Scientist: The target is a Streptomyces metalloprotease: MPARESTAAAVDYVLSIEYDIANLSPSGGSLTITAGGPCVEDGQRDFTVNDVRDAWPSWNDRISSFQGFNTCDVNHYEHQVRNGGDTTGPKRSMTTMGDMSNKTTGLTFG

The starting design is an 89-residue minibinder: MTLRERARAYAERVAEALRAELGVEIHISDHESDDPRVSVQILVYRPGGRVLLAAFVPADPDGSVSLRLSDGRTVDTVDEIAEAIRAAQ

Folding the sequences together gives this model.
Amino acid sequence: MPARESTAAAVDYVLSIEYDIANLSPSGGSLTITAGGPCVEDGQRDFTVNDVRDAWPSWNDRISSFQGFNTCDVNHYEHQVRNGGDTTGPKRSMTTMGDMSNKTTGLTFG
Amino acid sequence: MTLRERARAYAERVAEALRAELGVEIHISDHESDDPRVSVQILVYRPGGRVLLAAFVPADPDGSVSLRLSDGRTVDTVDEIAEAIRAAQ
């Protein structure tokens, strides 16, 4: 058995950076969402944030632009993901989010 | 100086070196993250306003460059960051 040495973990792929202000501007603050791996471009949902309030309560109804990373398309939901409602649909990025601006509670990544 | 202030100062030095070497638009910003080990974000923009690459400075920098890139890599030198930027362009 090798080794007392710990296994190096490749963790923290960025799925998206979410912005309070349009046009991917960091001046209003940003939220970085990560996972242990990238999205797979196979049309399936890879990751879910059912409700941003669970981990980042100050980010509810605040997102106005975003960019996906690591091949993630990001869908933004007006309500918790399990409850549905209006969404942006999956997008790689949006510099403006129209009617969904400042309305996001749930996100999925695929 | 707080840990965040030290991380910011380090990020500013990195950004200045990258601007000098590559001429790219860089912004340094605060952010929230599900990873408490990082504190300051370096955003590298391509023309047209999309982010080409993000780099994240550790919450407790120790004088060596050890940054997490948005693709999950950890890099130790400004040259490695510059190479990642060029590859992403």
């Amino acid at each position: 058995m090798p080794a007392r040495e710990s296994t190096a973990a490749a963790v923290d792929y960025v799925l998206s950076i979410e912005y309070d202000i349009a046009n991917l501007s960091p001046s209003g603050g940003s939220l970085t969402i990560t996972a242990g791996g990238p999205c797979v471009e196979d049309g399936q949902r890879d990751f879910t944030v059912n409700d941003v309030r669970d981990a980042w309560p100050s980010w509810n109804d605040r997102i106005s632009s975003f960019q996906g990373f690591n091949t993630c398309d990001v869908n933004h939901y007006e309500h918790q993901v399990r409850n549905g409602g209006d969404t942006t649909g999956p997008k790689r990025s949006m510099t403006t989010m129209g009617d969904m601006s400042n309305k996001t509670t749930g996100l999925t990544f695929g | 100086m707080t840990l965040r202030e030290r991380a910011r100062a380090y990020a500013e030095r990195v950004a200045e070196a990258l601007r000098a070497e590559l001429g790219v638009e860089i912004h340094i910003s605060d952010h929230e993250s599900d990873d408490p080990r990082v504190s300051v974000q370096i955003l590298v923009y391509r023309p047209g306003g999309r982010v080409l690459l993000a780099a994240f400075v550790p919450a407790d920098p120790d004088g060596s460059v050890s940054l997490r890139l948005s693709d999950g890599r950890t890099v130790d030198t400004v040259d490695e960051i510059a190479e990642a930027i060029r590859a992403a362009q």

Where do they meet?

Colleague: The binder's first strand pairs with the target strand bearing Ser30 and Thr32, while binder loops reach target Val14, Leu24 and Phe69. All structures and outcomes here are computed, and none has been checked by experiment.

Scientist: The first round puts glutamate in place of the binder's Ser33, a first-strand residue that grazes target Thr32 and Trp56. Is that deleterious to binding?

Colleague: Yes, it is predicted to be, and no reliable pose emerges. A longer, charged side chain may fit poorly beside the paired strands.

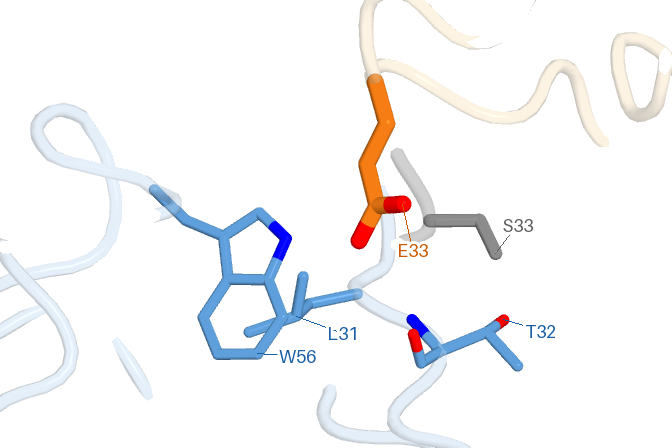
Glutamate in place of Ser33, laid onto the earlier pose near target Leu31, Thr32 and Trp56, with the old side chain gray, the new orange and target residues blue. Only one of the repeated predictions is pictured each time, with dashes for its possible hydrogen bonds; some don't hold up in repeat predictions, and the text doesn't count them.

Scientist: Gln41, on the binder's second strand, hydrogen-bonds to target Ser30 and Thr32. Is binding enhanced by leucine there?

Colleague: No, predicted binding is diminished, and the docking becomes uncertain. Leucine cannot hydrogen-bond to those hydroxyls, which probably matters.

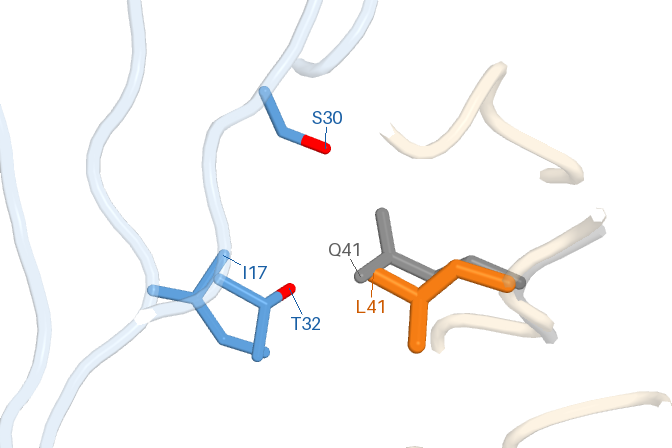
Leucine in place of Gln41, with target Ile17, Ser30 and Thr32.

Scientist: Binder Glu32 pairs its backbone with target Ser30 and Thr32 and hydrogen-bonds to target Ser58 and Trp59. Does arginine in its place represent an improvement?

Colleague: No, a predicted regression, without a dependable pose. Reversing the charge probably forfeits the side-chain bonds and may repel the target's nearby Arg62.

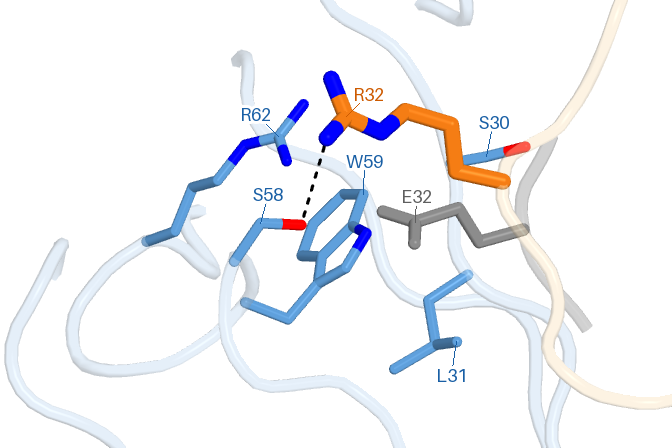
Arginine in place of Glu32, with target Ser58, Trp59 and Arg62.

Scientist: Next come aspartate in place of Leu3, a first-helix residue with no lasting target contact, and asparagine in place of His31, which brushes target Ser30 and Thr32. Is the pair deleterious?

Colleague: No, it is predicted to be advantageous, and this becomes the current lead. Asn31 rests against target Leu31 and Thr32, hydrogen-bonding to the latter's backbone and side chain. Asp3 makes no steady contact, while binder Glu32 loses its bond to target Ser58, and binder Ser70 its pairing with target Val14. A compact amide plausibly suits the strand edge, but neither substitution is isolated.

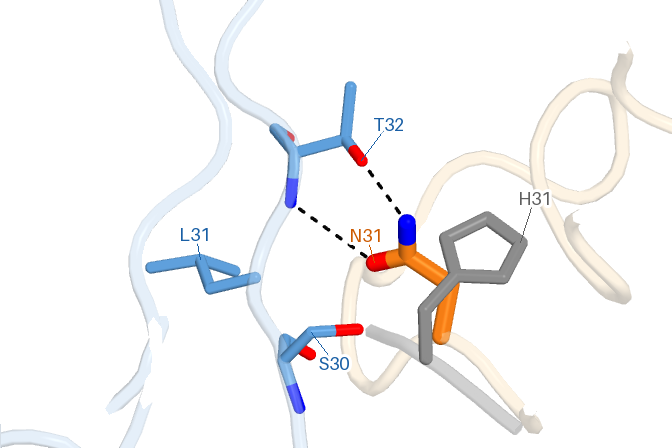
Asparagine in place of His31, with target Ser30, Leu31 and Thr32.

Scientist: Binder Glu32 now bonds to target Trp59 and forms a salt bridge with target Arg62, and the binder's loop residue Arg50 touches target Leu24. Is binding enhanced with leucine in place of Glu32 and lysine in place of Arg50?

Colleague: No, it is sharply diminished in the prediction, with no trustworthy pose. I suspect the lost carboxylate, though lysine may contribute.

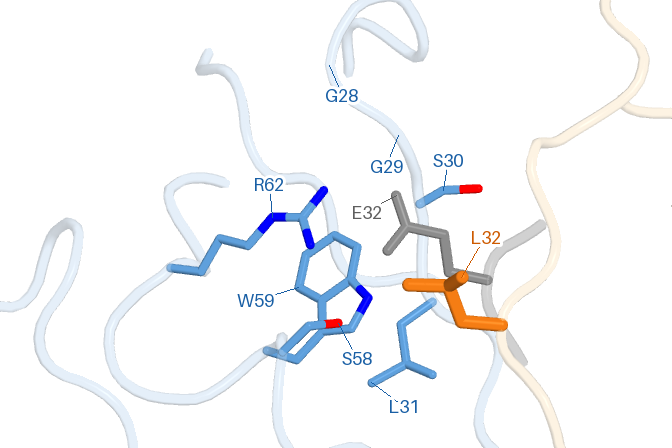
Leucine in place of Glu32, with target Ser30, Trp59 and Arg62.

Scientist: Binder Asp34, just past the first strand, only skims target Ala55 and Trp56 in the current lead. Is histidine in its place an improvement?

Colleague: No, a modelled regression. His34 leans on target Ala55 and bonds to its backbone, and binder Glu32 regains target Ser58. Those added contacts do not explain the decline.

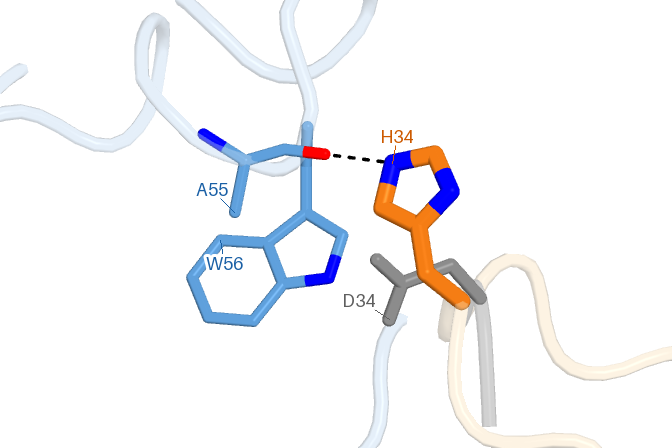
Histidine in place of Asp34, with target Ala55 and Trp56.

Scientist: What about threonine in place of Asp30, which grazes target Ser30, with isoleucine in place of Glu32, the partner of target Trp59 and Arg62? Is that deleterious?

Colleague: Yes, severely, by prediction, and the binder finds no convincing placement. Blame cannot be divided, but every replacement of Glu32 so far is consistent with a need for its acid group.

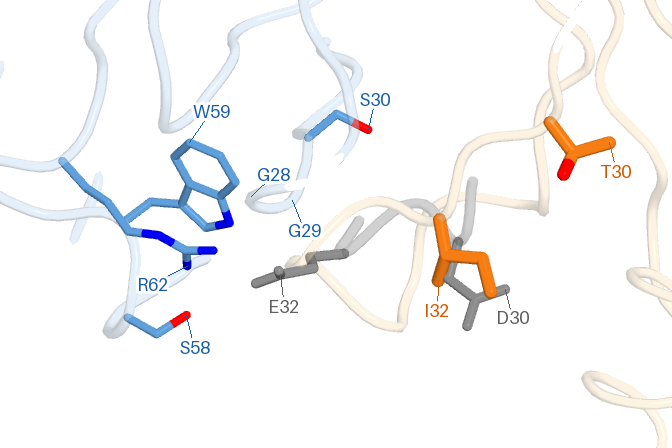
Threonine and isoleucine in place of Asp30 and Glu32, laid onto the earlier pose near target Ser30, Trp59 and Arg62.

Scientist: Leu43, on the binder's second strand, sits against target Pro26. Is binding enhanced by phenylalanine there?

Colleague: No, computed binding is greatly diminished. The ring reaches target Ile17, Pro26 and Ser30, but binder Ser29 leaves target Pro26 and binder Asn31 loses a bond to target Thr32. The extra bulk may push the first strand out of position.

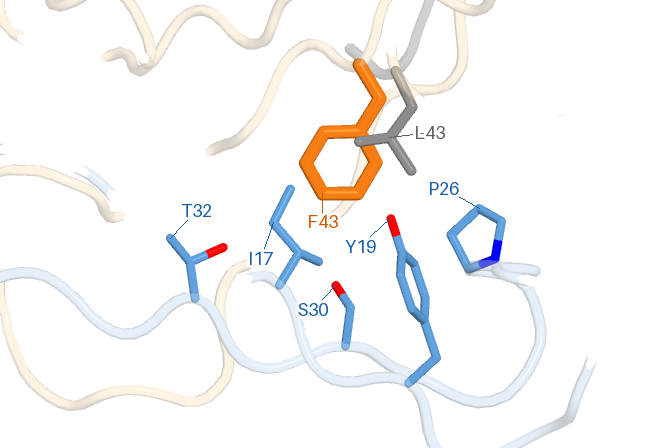
Phenylalanine in place of Leu43, with target Ile17, Pro26 and Ser30.

Scientist: This round has leucine in place of Ser29, which contacts target Pro26, and methionine in place of Asp34, beside target Ala55 and Trp56. An improvement?

Colleague: No, a large predicted regression, leaving the pose unresolved. Both exchange small polar groups for larger hydrophobic ones, and either could disturb the strand pairing.

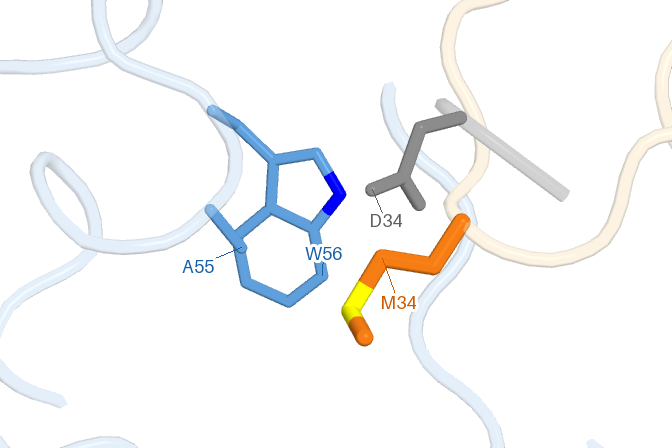
Methionine in place of Asp34, with target Ala55 and Trp56.

Scientist: In the current lead, binder Gln41 bonds to target Ser30 and binder Arg50 touches target Leu24. Is it deleterious to put histidine in place of Gln41 and threonine in place of Arg50?

Colleague: Yes, according to the model. His41 bonds to target Thr32 instead, and Thr50 still touches target Leu24. Binder Asp35 escapes the like charge of target Asp12, but binder Ser29 loses target Pro26 and binder Asn31 a bond to target Thr32. Glutamine may support the neighbouring strand better, though the threonine clouds that inference.

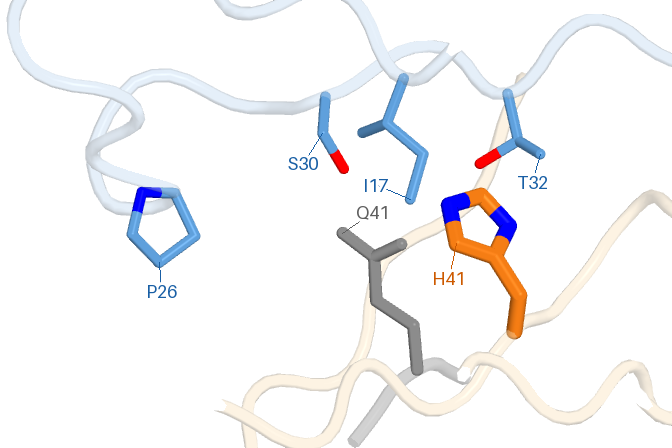
Histidine in place of Gln41, with target Ile17, Ser30 and Thr32.

Scientist: Is binding enhanced by glutamate in place of Ser29, against target Pro26, plus methionine in place of Ala54, a third-strand residue just reaching target Ile17?

Colleague: No, the prediction has it much diminished, with no credible docking. Both positions may lack room for long side chains, but either alone could be responsible.

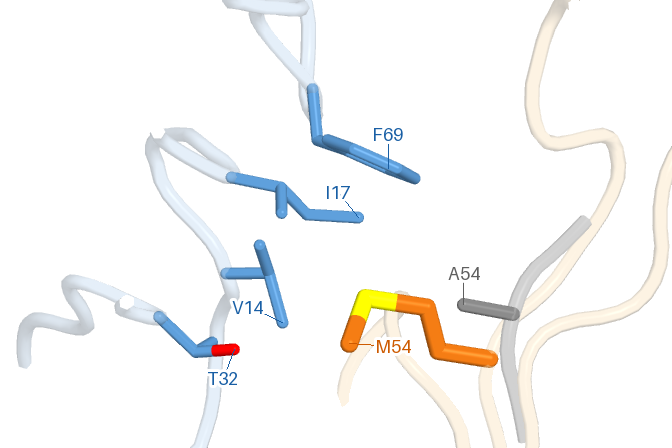
Methionine in place of Ala54, with target Val14, Ile17, Thr32 and Phe69.

Scientist: Phe56, also on the binder's third strand, lies against target Val14 and Thr32. Does methionine in its place represent an improvement?

Colleague: Yes, a predicted improvement, giving a new current lead. Met56 keeps target Val14, and the pose shifts. Binder Ser29 trades target Pro26 for a bond to the backbone of target Ser30. Binder Asn31 gains target Trp56 and Trp59 while losing a bond to target Thr32, and binder Glu32 unpairs from target Ser30. A flexible hydrophobic chain may let the surfaces settle together better than a rigid ring.

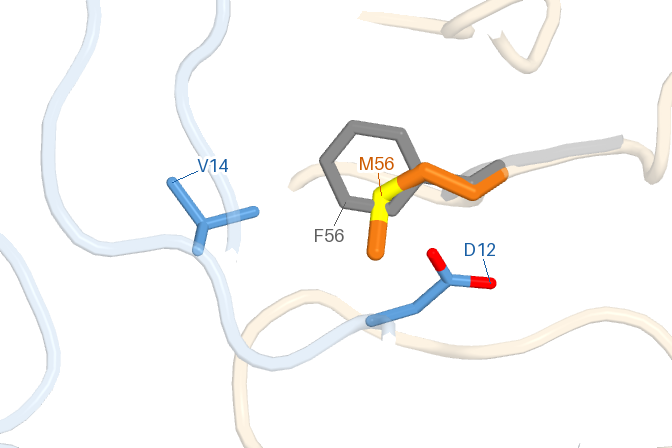
Methionine in place of Phe56, with the old binder laid onto the new pose near target Asp12 and Val14.

Scientist: The binder's loop residue Ser64 has no steady target contact. Is proline in its place deleterious?

Colleague: Yes, strongly so in the model. Pro64 makes no lasting contact either, yet the pose moves: binder Asn31 loses target Trp56 and Trp59, and binder Leu43 loses target Ile17. Proline's restricted backbone may reshape the loop and displace the interface.

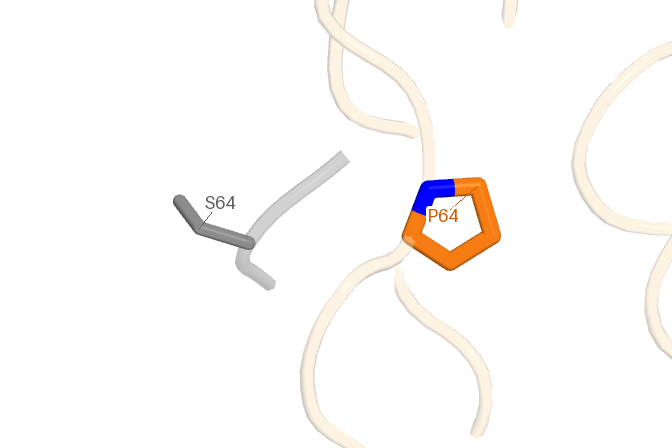
Proline in place of Ser64, with the old binder laid onto the new pose and no target residue close enough to draw.

Scientist: Tyr10, in the binder's first helix, also lacks regular target contact. Is binding enhanced by glutamate there?

Colleague: No, it is expected to be diminished. Glu10 stays off the interface. Binder Arg50 and Arg68 pick up target Leu24 and Val11, respectively, while binder Asn31 loses target Trp56 and Trp59. The cause is presumably indirect, perhaps altered packing within the binder.

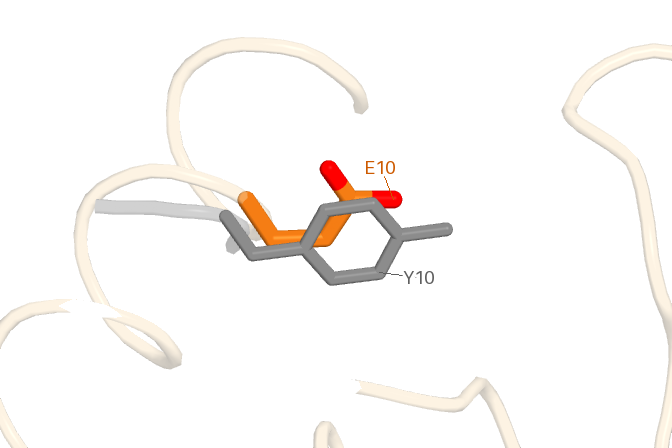
Glutamate in place of Tyr10, with no target residue close enough to draw.

Scientist: The binder's loop residue Arg68 rests on target Asp12. Is glutamine in its place an improvement?

Colleague: No, a computed regression. Gln68 bonds to the backbone of target Ala10 and Asp12 and touches target Val11. Those gains may not compensate for removing a positive charge beside an acid.

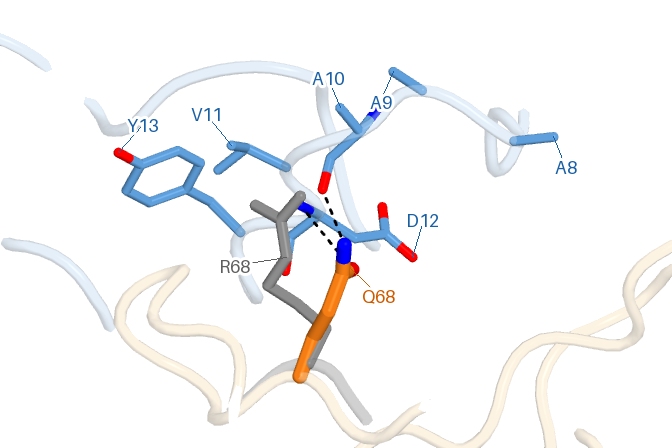
Glutamine in place of Arg68, with target Ala10, Val11 and Asp12.

Scientist: Nearby, binder Ser70 nestles against target Val14 and makes backbone bonds to it and to target Asn70. Is phenylalanine in place of Ser70 deleterious?

Colleague: Yes, the predicted harm is large, and no pose is well supported. Such close backbone contact probably leaves no room for a ring.

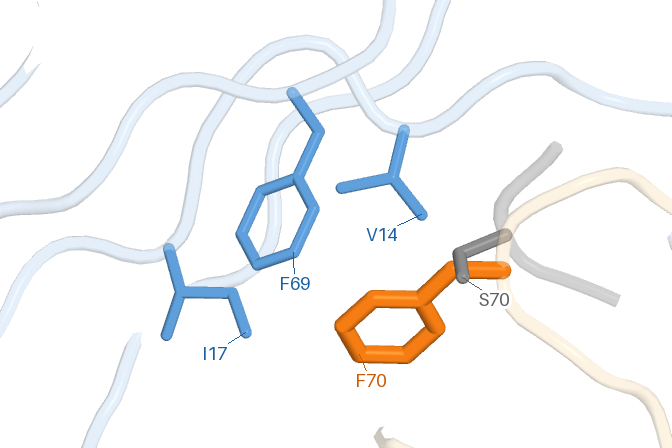
Phenylalanine in place of Ser70, with target Val14, Ile17 and Phe69.

Scientist: Ala55, on the binder's third strand, makes no sustained target contact. Is binding enhanced by valine there?

Colleague: Yes, predicted binding is enhanced, and this becomes the current lead. Val55 stays off the interface, but the pose shifts. Binder Ser29 touches target Pro26 and bonds to its backbone, and binder Asp30 pairs with target Ser30. Binder Asn31 gives up target Leu31, Trp56 and the Thr32 backbone. Valine favors strands, so it may steady the binder's sheet.

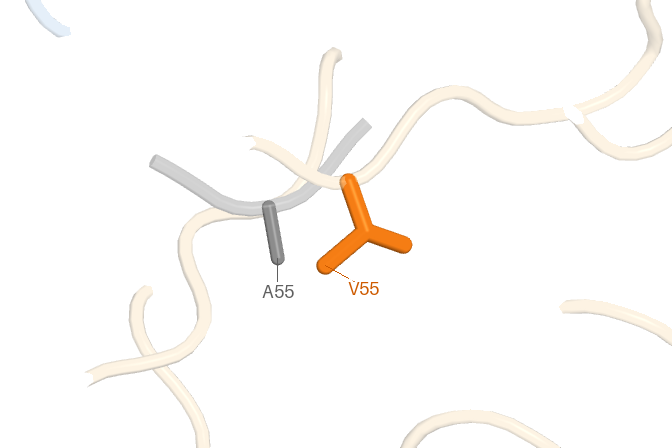
Valine in place of Ala55, with no target residue close enough to draw.

Scientist: The binder's loop residue Val51 touches target Phe69 and bonds through its backbone to target Gln67. Does proline in its place represent an improvement?

Colleague: No, a steep predicted regression. Pro51 touches target Leu24 instead, and binder Arg68 meets target Asp12, but binder Ser29, Asp30 and Asn31 lose bonds to the target backbone at Pro26 and Ser30. Proline lacks a backbone NH, which may explain losing target Gln67 and the wider loosening.

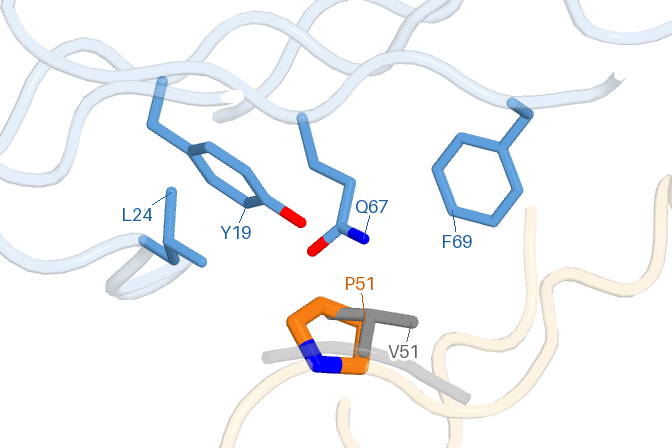
Proline in place of Val51, with target Leu24, Gln67 and Phe69.

Scientist: Which design is best overall?

Colleague: The one carrying Asp3, Asn31, Val55 and Met56, predicted to bind far better than the start, with a confidently modelled interface: MTDRERARAYAERVAEALRAELGVEIHISDNESDDPRVSVQILVYRPGGRVLLAVMVPADPDGSVSLRLSDGRTVDTVDEIAEAIRAAQ

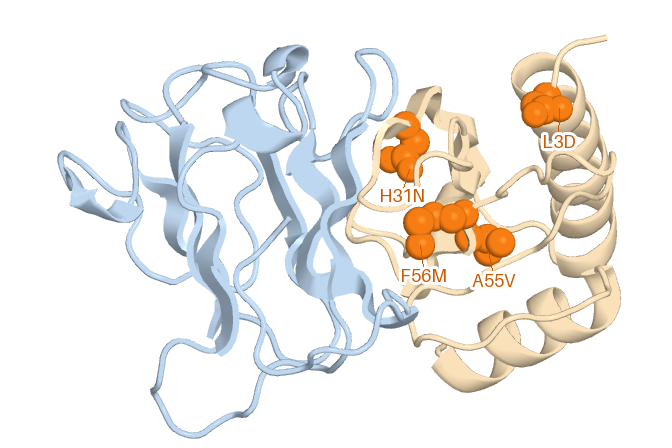
The final complex, with the target pale blue, the binder pale orange and side chains that differ from the start as orange spheres.

Scientist: So what does this target want from a binder?

Colleague: The predictions favor a polar strand, binder residues 29 to 33, paired with target Ser30 and Thr32. They favor compact hydrogen-bonding side chains at 29, 31 and 33, aspartate at 34, glutamine at 41, and especially glutamate at 32, facing target Trp59 and Arg62. Some of that evidence comes only from paired substitutions.

Alongside, they favor moderately sized hydrophobic binder residues: Leu43, finally against target Tyr19; Met56, against target Thr32; and Val51, against target Phe69 with its backbone bonded to target Gln67. Binder position 70 seems to need a small side chain beside target Val14, arginine is preferred at 68, and valine at 55 helps from outside the interface.

The predictions argue against aromatic rings at 43, 56 and 70, proline at 51 or 64, and glutamate at 10 or 33. Extra local contacts alone are a poor guide, since several variants gain them and are still predicted to bind worse.